A tyrosine set between a methionine and a proline stands out in the C-terminal tail of the target, an addiction module antitoxin from Alphaproteobacteria, or possibly one domain of it. The binder is a 119-residue nanobody. All structures and binding effects described here are computed, not measured.

Target sequence: MNVNFTPQARDDLAAIRDWIAQDDERAAEKVVARVVQTAMMFGQFPLLGRAGVVEGTREFSVVGLPYLIVYRIESDIEVDVLTIIHTRRMYPAE

Starting nanobody: EVQLVESGGGVVQPGGSLRLSCAASGFEIVFNYMSWVRQAPGKGPEWVSRINGYSGDTYYADSVKGRFTISRDNSKNTLYLQMNSLRPEDTALYYCARWSGYSGRMLSSSQGTLVTVSS

In silico complex, binder last:
């Protein structure tokens, strides 16, 4: 199946990269690559994730990282990554 | 096009209640971190409350805990703020905002609705 990242999911990846890159650009690239590689597995294994909070979605925790990938099987040929959520509640100052 | 349109502001007496609404379009609240922010006259912005649209987890500034309740209705793509036991110091321009959960950056905000608490 083709794995498609929605505009929301692309914004989430950019935000993850930017947040980490403030301290370590190499770490930011590695984390983003890990999240993307994990999401690409849904193309071959679309049922890897568990049923999501939102009806019709699935979710998968990225091993060793505090990120949850929320995705949906859109058709026989397409999986959409809807968002990437931080599993710990990090609430930065304004 | 992303839009946030708030409503429900007005004048209320101390001890009164008010409910603010914020209708979202161009994105889904369920996949975003949403907040209410207020700005009192002559002061900087102060965050009031935040909700994770996916999990439903809520967070409050100490100044409003126990009095204010943030909620959302994902089917209506709408954010709410129930404000009870209002005080004169709650007088401010209130606006809703979409936030990055990772960077703490405000991605979008509404224009704001004035809440005035006075006798």
């Amino acid at each position: 199946m083709n794995v498609n990242f929605t505009p929301q999911a692309r914004d989430d990846l950019a935000a993850i990269r930017d947040w980490i890159a403030q301290d370590d650009e190499r770490a930011a690239e590695k984390v983003v690559a890990r999240v993307v590689q994990t999401a690409m597995m849904f193309g071959q294994f679309p049922l890897l994730g568990r049923a999501g909070v939102v009806e019709g979605t699935r979710e998968f925790s990225v091993v060793g990282l505090p990120y949850l990938i929320v995705y949906r099987i859109e058709s026989d040929i397409e999986v959409d990554v809807l968002t990437i959520i931080h599993t710990r509640r990090m609430y930065p100052a304004e | 096009e992303v839009q946030l349109v708030e409503s429900g502001g007005g004048v209320v007496q101390p001890g009164g209640s008010l409910r603010l609404s914020c209708a979202a379009s161009g994105f889904e609240i369920v996949f975003n971190y949403m907040s209410w922010v207020r700005q009192a006259p002559g002061k900087g912005p102060e965050w009031v409350s935040r909700i994770n649209g996916y999990s439903g987890d809520t967070y409050y500034a100490d100044s409003v805990k126990g009095r204010f309740t943030i909620s959302r209705d994902n089917s209506k793509n709408t954010l709410y703020l129930q404000m009870n036991s209002l005080r004169p110091e709650d007088t401010a321009l209130y606006y809703c905002a979409r936030w990055s959960g990772y960077s703490g950056r405000m991605l979008s905000s509404s224009q704001g609705t004035l809440v005035t608490v006075s006798s």

Numbering is sequential along each chain, not by an antibody scheme. Each variant is made from and compared with the parent, the best design so far.

Could you check whether S103Y gives the target a stronger predicted partner than the starting nanobody?

Result: No, an equivalent one. A large aromatic ring replaces a small polar side chain in the binder's CDR3, but neither design docks reliably enough to assign contacts. S103 stays.

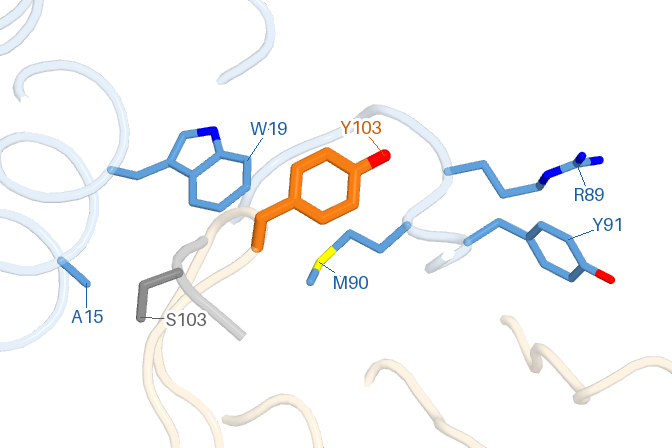
S103Y is shown with the old side chain in gray, the new one in orange and target residues A15, W19, R89, M90 and Y91 in blue. Dashes in these pictures mark polar contacts in a single prediction; some don't hold up in repeat predictions, and the text doesn't count them.

If the binder carried F31L/Y54K/G104K, would its predicted binding get stronger?

Result: No, it is expected to weaken instead. The variant removes aromatic rings from CDR1 and CDR2 and adds positive charge to CDR2 and CDR3. With no dependable pose, no single substitution can be blamed, and all are dropped.

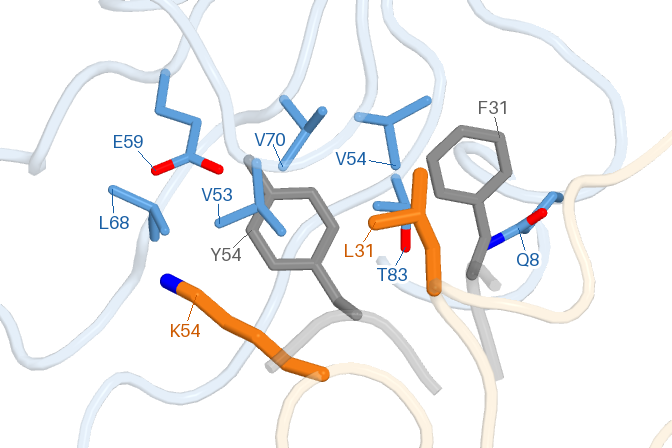
Y54K and F31L are shown with target Q8, V54, E59, L68 and T83.

Is the R98Q variant predicted to bind less well than the parent?

Result: Yes, less well. Neutral glutamine replaces the arginine at the base of the binder's CDR3. An arginine here often supports the loop's shape, which may be why its loss matters, although the docking is too uncertain to tell. R98 stays.

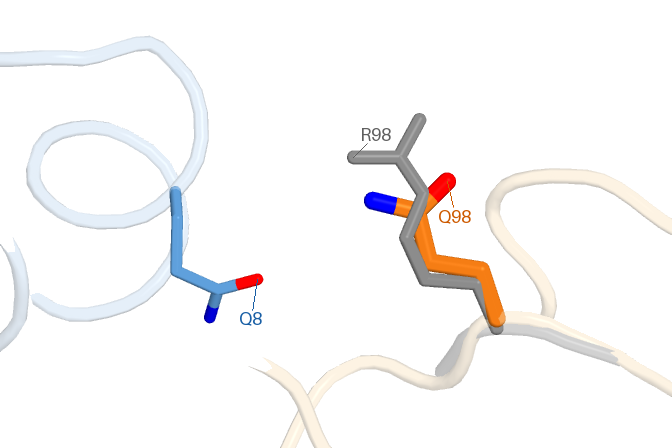
R98Q is shown with target Q8, the old binder laid onto the new pose.

Does G104Y give the target a stronger predicted partner than the parent?

Result: No, an equivalent one. Tyrosine adds bulk to CDR3 and allows less backbone freedom than glycine, yet the binder still finds no reliable placement. The parent keeps G104.

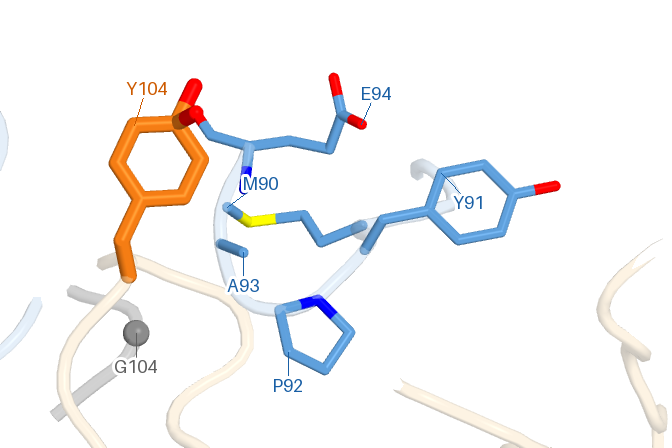
G104Y is shown with target M90, Y91, P92, A93 and E94.

If the binder carried S100D, would its modelled binding get stronger?

Result: No, it would stay about the same in the model. A negative charge at this CDR3 position brings no evident gain or penalty, and the pose remains unresolved. S100 stays.

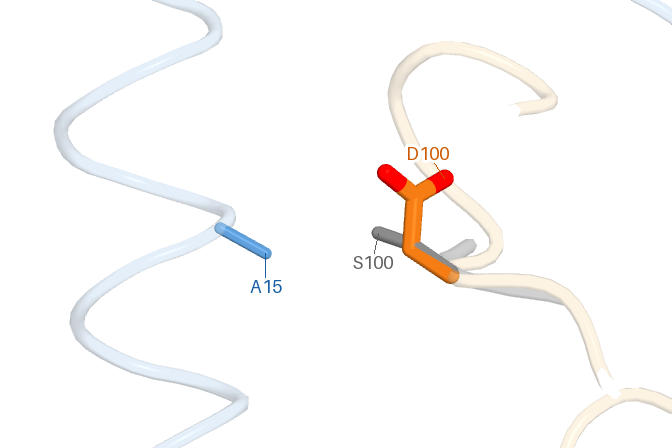
S100D is shown with target A15.

Is the F31T variant expected to bind less well than the parent?

Result: Yes, less well. Threonine replaces a broad hydrophobic ring in CDR1 with a short, partly polar branch. Lost nonpolar surface is a plausible cause, though there are no trustworthy contacts to confirm it. The parent keeps F31.

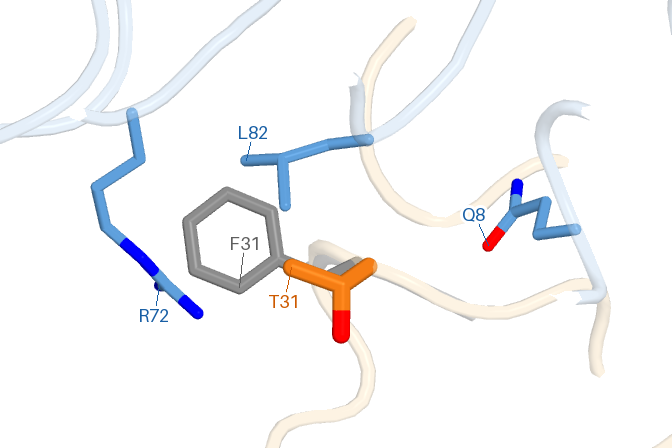
F31T is shown with target Q8, R72 and L82, the old binder laid onto the new pose.

Could you check whether F31S makes a stronger predicted partner for the target?

Result: No, a weaker one, so F31 stays. The docking is again uncertain, but serine and threonine both fall short, which suggests that this binder position prefers a large hydrophobic side chain to a small hydroxyl-bearing one.

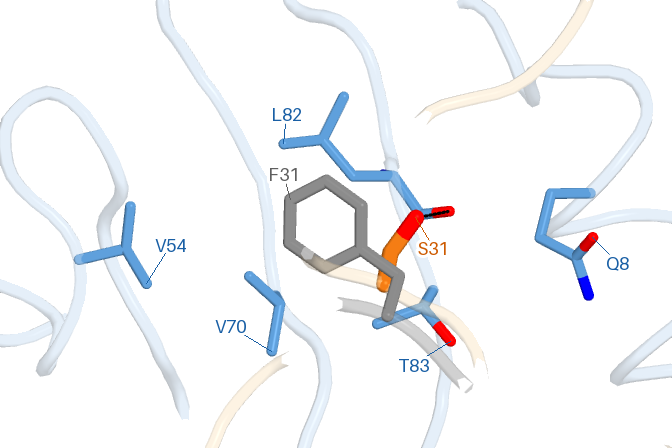
F31S is shown with target Q8, V54, V70, L82 and T83.

If the binder carried Y54Q, would its computed binding get stronger?

Result: No, it is predicted to weaken. Glutamine can still form hydrogen bonds from CDR2 but lacks tyrosine's flat ring. The ring may be useful in this parent, though neither design has a settled pose to show how. The substitution is dropped.

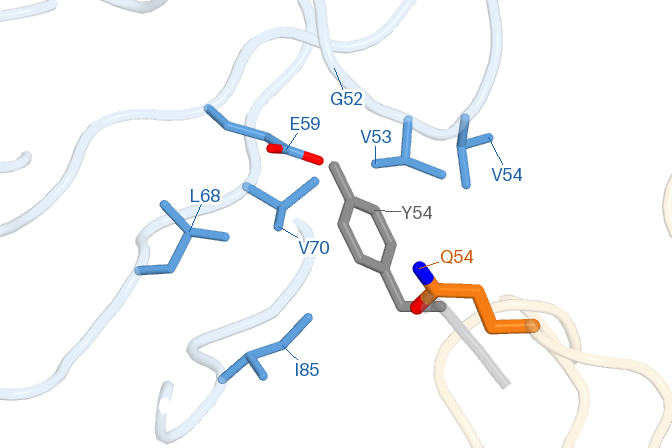
Y54Q is shown with target V53, V54, E59, L68, V70 and I85.

Is the R50M variant predicted to bind less well than the parent?

Result: Yes, less well. Methionine keeps a long side chain at the start of CDR2 but gives up arginine's charge and hydrogen-bond donors. That hints at a role for the charged tip, with no reliable pose here to identify a partner. R50 stays.

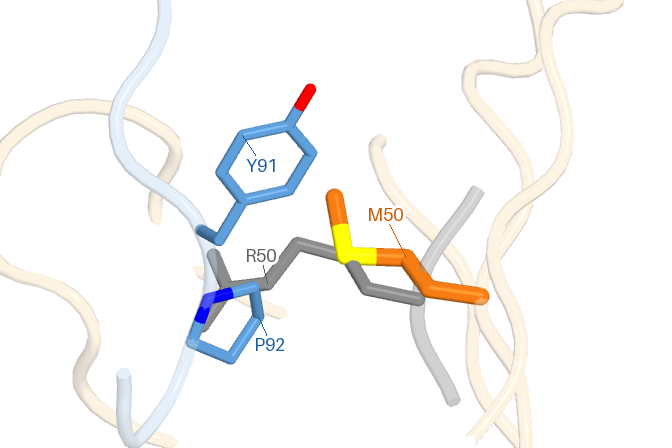
R50M is shown with target Y91 and P92.

Does N52R give the target a stronger predicted partner than the parent?

Result: Yes, a far stronger one, and it becomes the parent. With arginine in place of asparagine in CDR2, the nanobody adopts a credible pose for the first time. Yet binder R52 only grazes target R88, a residue of like charge, so its direct contact does not explain the size of the gain.

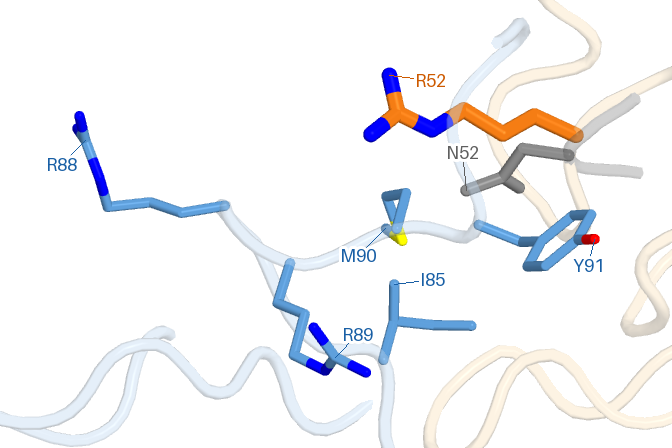
N52R is shown with target I85, R88, R89, M90 and Y91.

If the binder carried G101N, would its predicted binding get stronger?

Result: No, it is expected to weaken instead. The CDR3 glycine lightly brushes target M90 and Y91. Asparagine instead hydrogen-bonds to target D12, and binder Y102 gains packing against that same helix residue. These additions do not account for a loss; perhaps the loop in this parent needs glycine's flexibility. The variant is set aside.

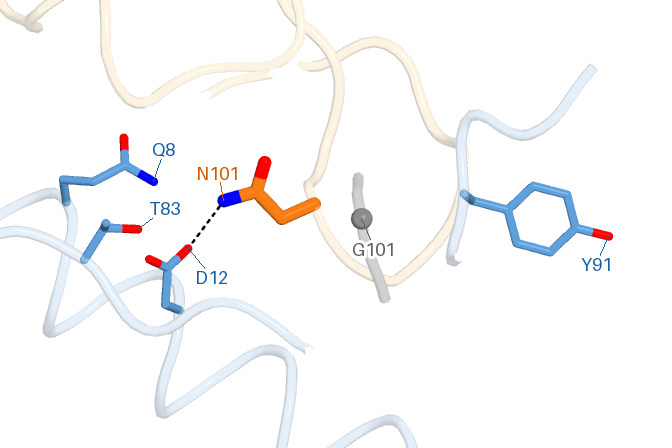
G101N is shown with target Q8, D12, T83 and Y91.

Is the G53L/S100G/Y102W variant computed to bind less well than the parent?

Result: Yes, far less well. Binder G53 grazes target I85, whereas leucine finds no lasting contact, and binder position 100 trades a faint touch on target Y91 for one on Q8. In CDR3, Y102 lies against target A15, I16, Y67 and H86 and hydrogen-bonds to the I84 backbone. Tryptophan keeps all this and also reaches target I85 and R89.

The pose shifts, however. Binder F31 gains packing on target T57 but loses its backbone hydrogen bond to Q8, and binder Y54 leaves target L68. The added bulk may displace the other loops, though no substitution is isolated. The parent stands.

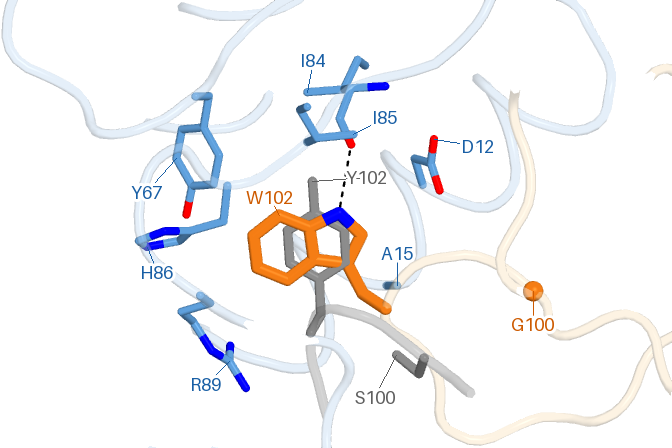
Y102W and S100G are shown with target A15, Y67, I84, I85, H86 and R89.

Could you check whether Y54N/G101N/Y102P gives the target a stronger predicted partner?

Result: Yes, a stronger partner, and all three substitutions pass into the new parent. Binder Y54 covers target V53, V54, E59, L68, V70 and I85, with hydrogen bonds to E59 and the V53 backbone. The smaller N54 retains the E59 bond and the packing on V70 and I85.

In CDR3, N101 exchanges glycine's glancing contacts for a hydrogen bond to target T83 and packing on I85, while its backbone bonds to the target's H86 backbone and to Y91. Binder P102 gives up tyrosine's contacts with target A15, I84 and H86, rests on D12, I16 and Y67, and makes a backbone hydrogen bond to R89. Elsewhere, binder F31 moves from target T83 to T57, binder W47 meets target P92, and binder R52 bonds to the backbone of target R89.

Since G101N alone is unfavorable, its effect appears to depend on its companions. Proline may shape the loop so that asparagine faces the target's strand rather than its helix, but the credit belongs to the combination.

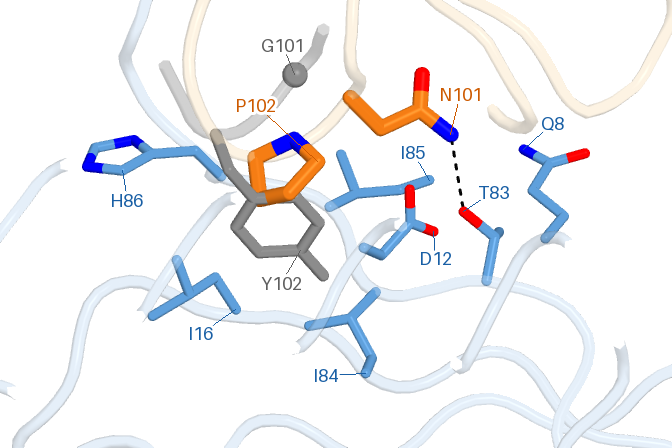
Y102P and G101N are shown with target D12, I16, T83, I85 and H86, the old binder laid onto the new pose.

If the binder carried G53S, would its modelled binding get stronger?

Result: Yes, it is predicted to get stronger, and the variant becomes the parent. Serine, like glycine, only skims target I85, but nearby binder R50 gains a salt bridge with target E94. Serine may act indirectly, restricting the CDR2 backbone so that the arginine is better placed to meet the target's acidic end.

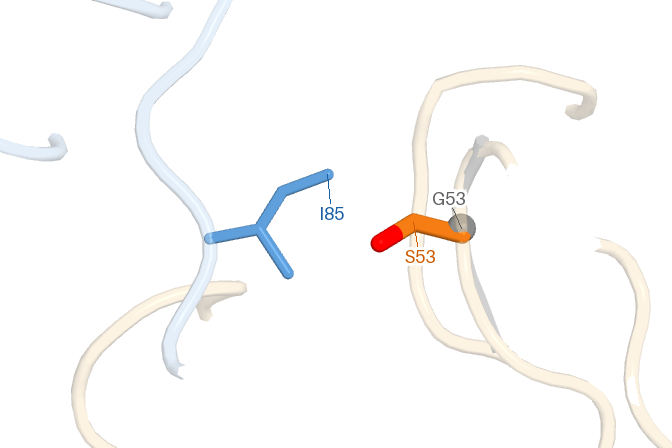
G53S is shown with target I85.

Is the P102H variant expected to bind less well than the parent?

Result: Yes, far less well. Histidine keeps proline's packing on target D12, I16 and Y67, adds A15, I85 and H86, and forms hydrogen bonds with the I84 backbone and R89. Meanwhile, binder F31 slips from target T57 to T83 and loses its backbone bond to Q8, and binder R50 loses its packing on target M90. Binder N101 gains a bond to target D12, as in the unfavorable G101N variant. Proline's rigidity plausibly matters more here than extra local contact, and P102 stays.

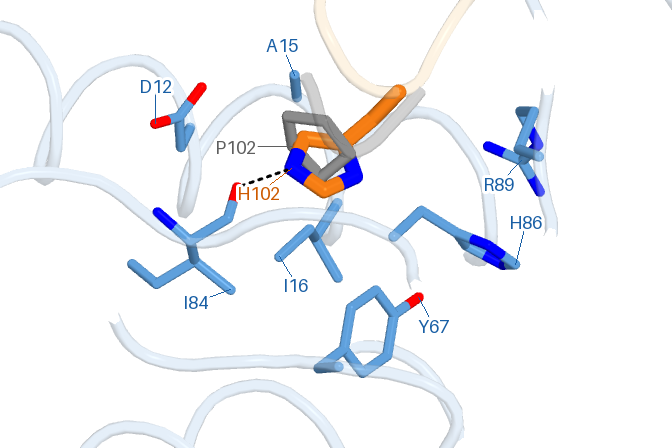
P102H is shown with target D12, A15, I16, Y67, I84, H86 and R89.

Does F31Y/Y33W/N54Y give the target a stronger predicted partner than the parent?

Result: No, a far weaker one. In CDR1, Y31 keeps target Q8 and L82 but exchanges V54 and T57 for T83. Binder W33 still lies against target M90 and Y91 but lacks tyrosine's hydrogen bond to the Y91 backbone. Binder Y54 regains its broad hydrophobic footprint around target V53, L68 and V70.

Binder R50 moves from target M90 to P92, and binder N101 loses its backbone pairing with target H86. Binder P102 gains backbone bonds to target R89 and Y91 but leaves Y67. The larger side chains may together unseat the loops, and none is kept.

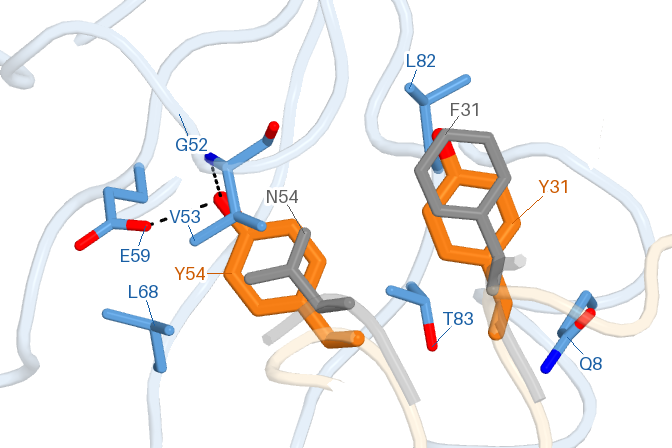
N54Y and F31Y are shown with target Q8, V53, E59, L68, L82 and T83.

If the binder carried N54Y/Y59V/W99L, would its predicted binding get stronger?

Result: No, it is expected to weaken greatly, and the parent stands. Binder Y54 again keeps the bond to target E59 and covers more surface than asparagine. However, binder Y59, just past CDR2, packs against target M90, and W99 in CDR3 against target Y91 and P92, whereas valine and leucine hold no steady contact.

Binder Y33 also loses target M90 and its bond to the Y91 backbone, and binder W47 loses target P92, while binder P102 picks up target A15. The likeliest reading is that the smaller side chains dismantle an aromatic cradle for the target's tail, although their effects are not separated from that of N54Y.

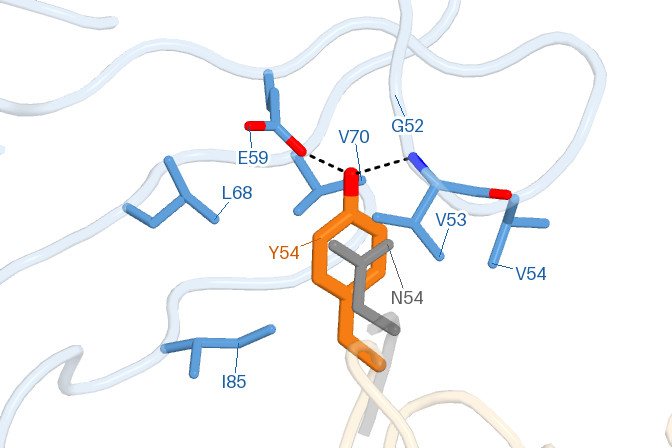
N54Y is shown with target V53, V54, E59, L68, V70 and I85.

The best design overall carries N52R/G53S/Y54N/G101N/Y102P. It is predicted to bind far better than the starting nanobody, with a confidently modelled interface.

Final sequence: EVQLVESGGGVVQPGGSLRLSCAASGFEIVFNYMSWVRQAPGKGPEWVSRIRSNSGDTYYADSVKGRFTISRDNSKNTLYLQMNSLRPEDTALYYCARWSNPSGRMLSSSQGTLVTVSS

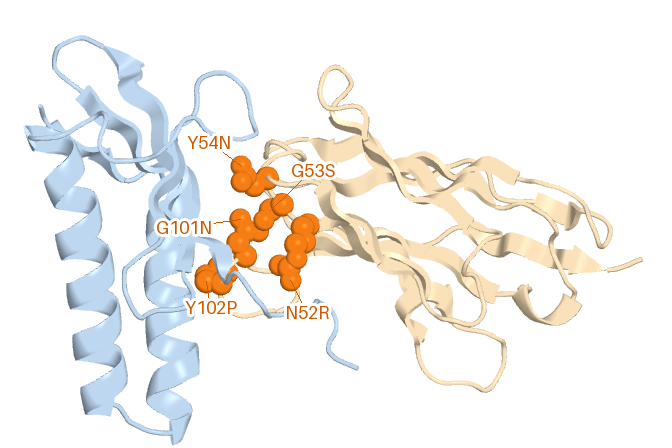
The whole final complex is shown with the target in pale blue, the binder in pale orange and the side chains that differ from the start as orange spheres.

The predictions favor a binder that holds the target's tail with aromatic rings and arginines. Binder Y33, W47, Y59 and W99 pack around target M90, Y91 and P92. Binder R50 hydrogen-bonds to the tail's backbone and pairs with target E94, while binder R52, the only single substitution to bring a large gain, reaches the backbone of target R88 and R89.

Along the target's strands, they favor a hydrophobic ring at binder position 31, against target V54, T57 and L82, and a small serine at binder position 53. Binder N54, N101 and P102 are favored as a set: the asparagines supply hydrogen bonds to target E59, T83 and H86, and the proline sits against target D12, I16 and Y67.

They disfavor small polar residues at binder position 31, the loss of binder R50 or R98, histidine in place of the CDR3 proline, and combinations that crowd the loops or shrink the aromatics around the tail. Extra contact at one position is a poor guide when it comes with lost backbone hydrogen bonds or a looser predicted hold on the tail.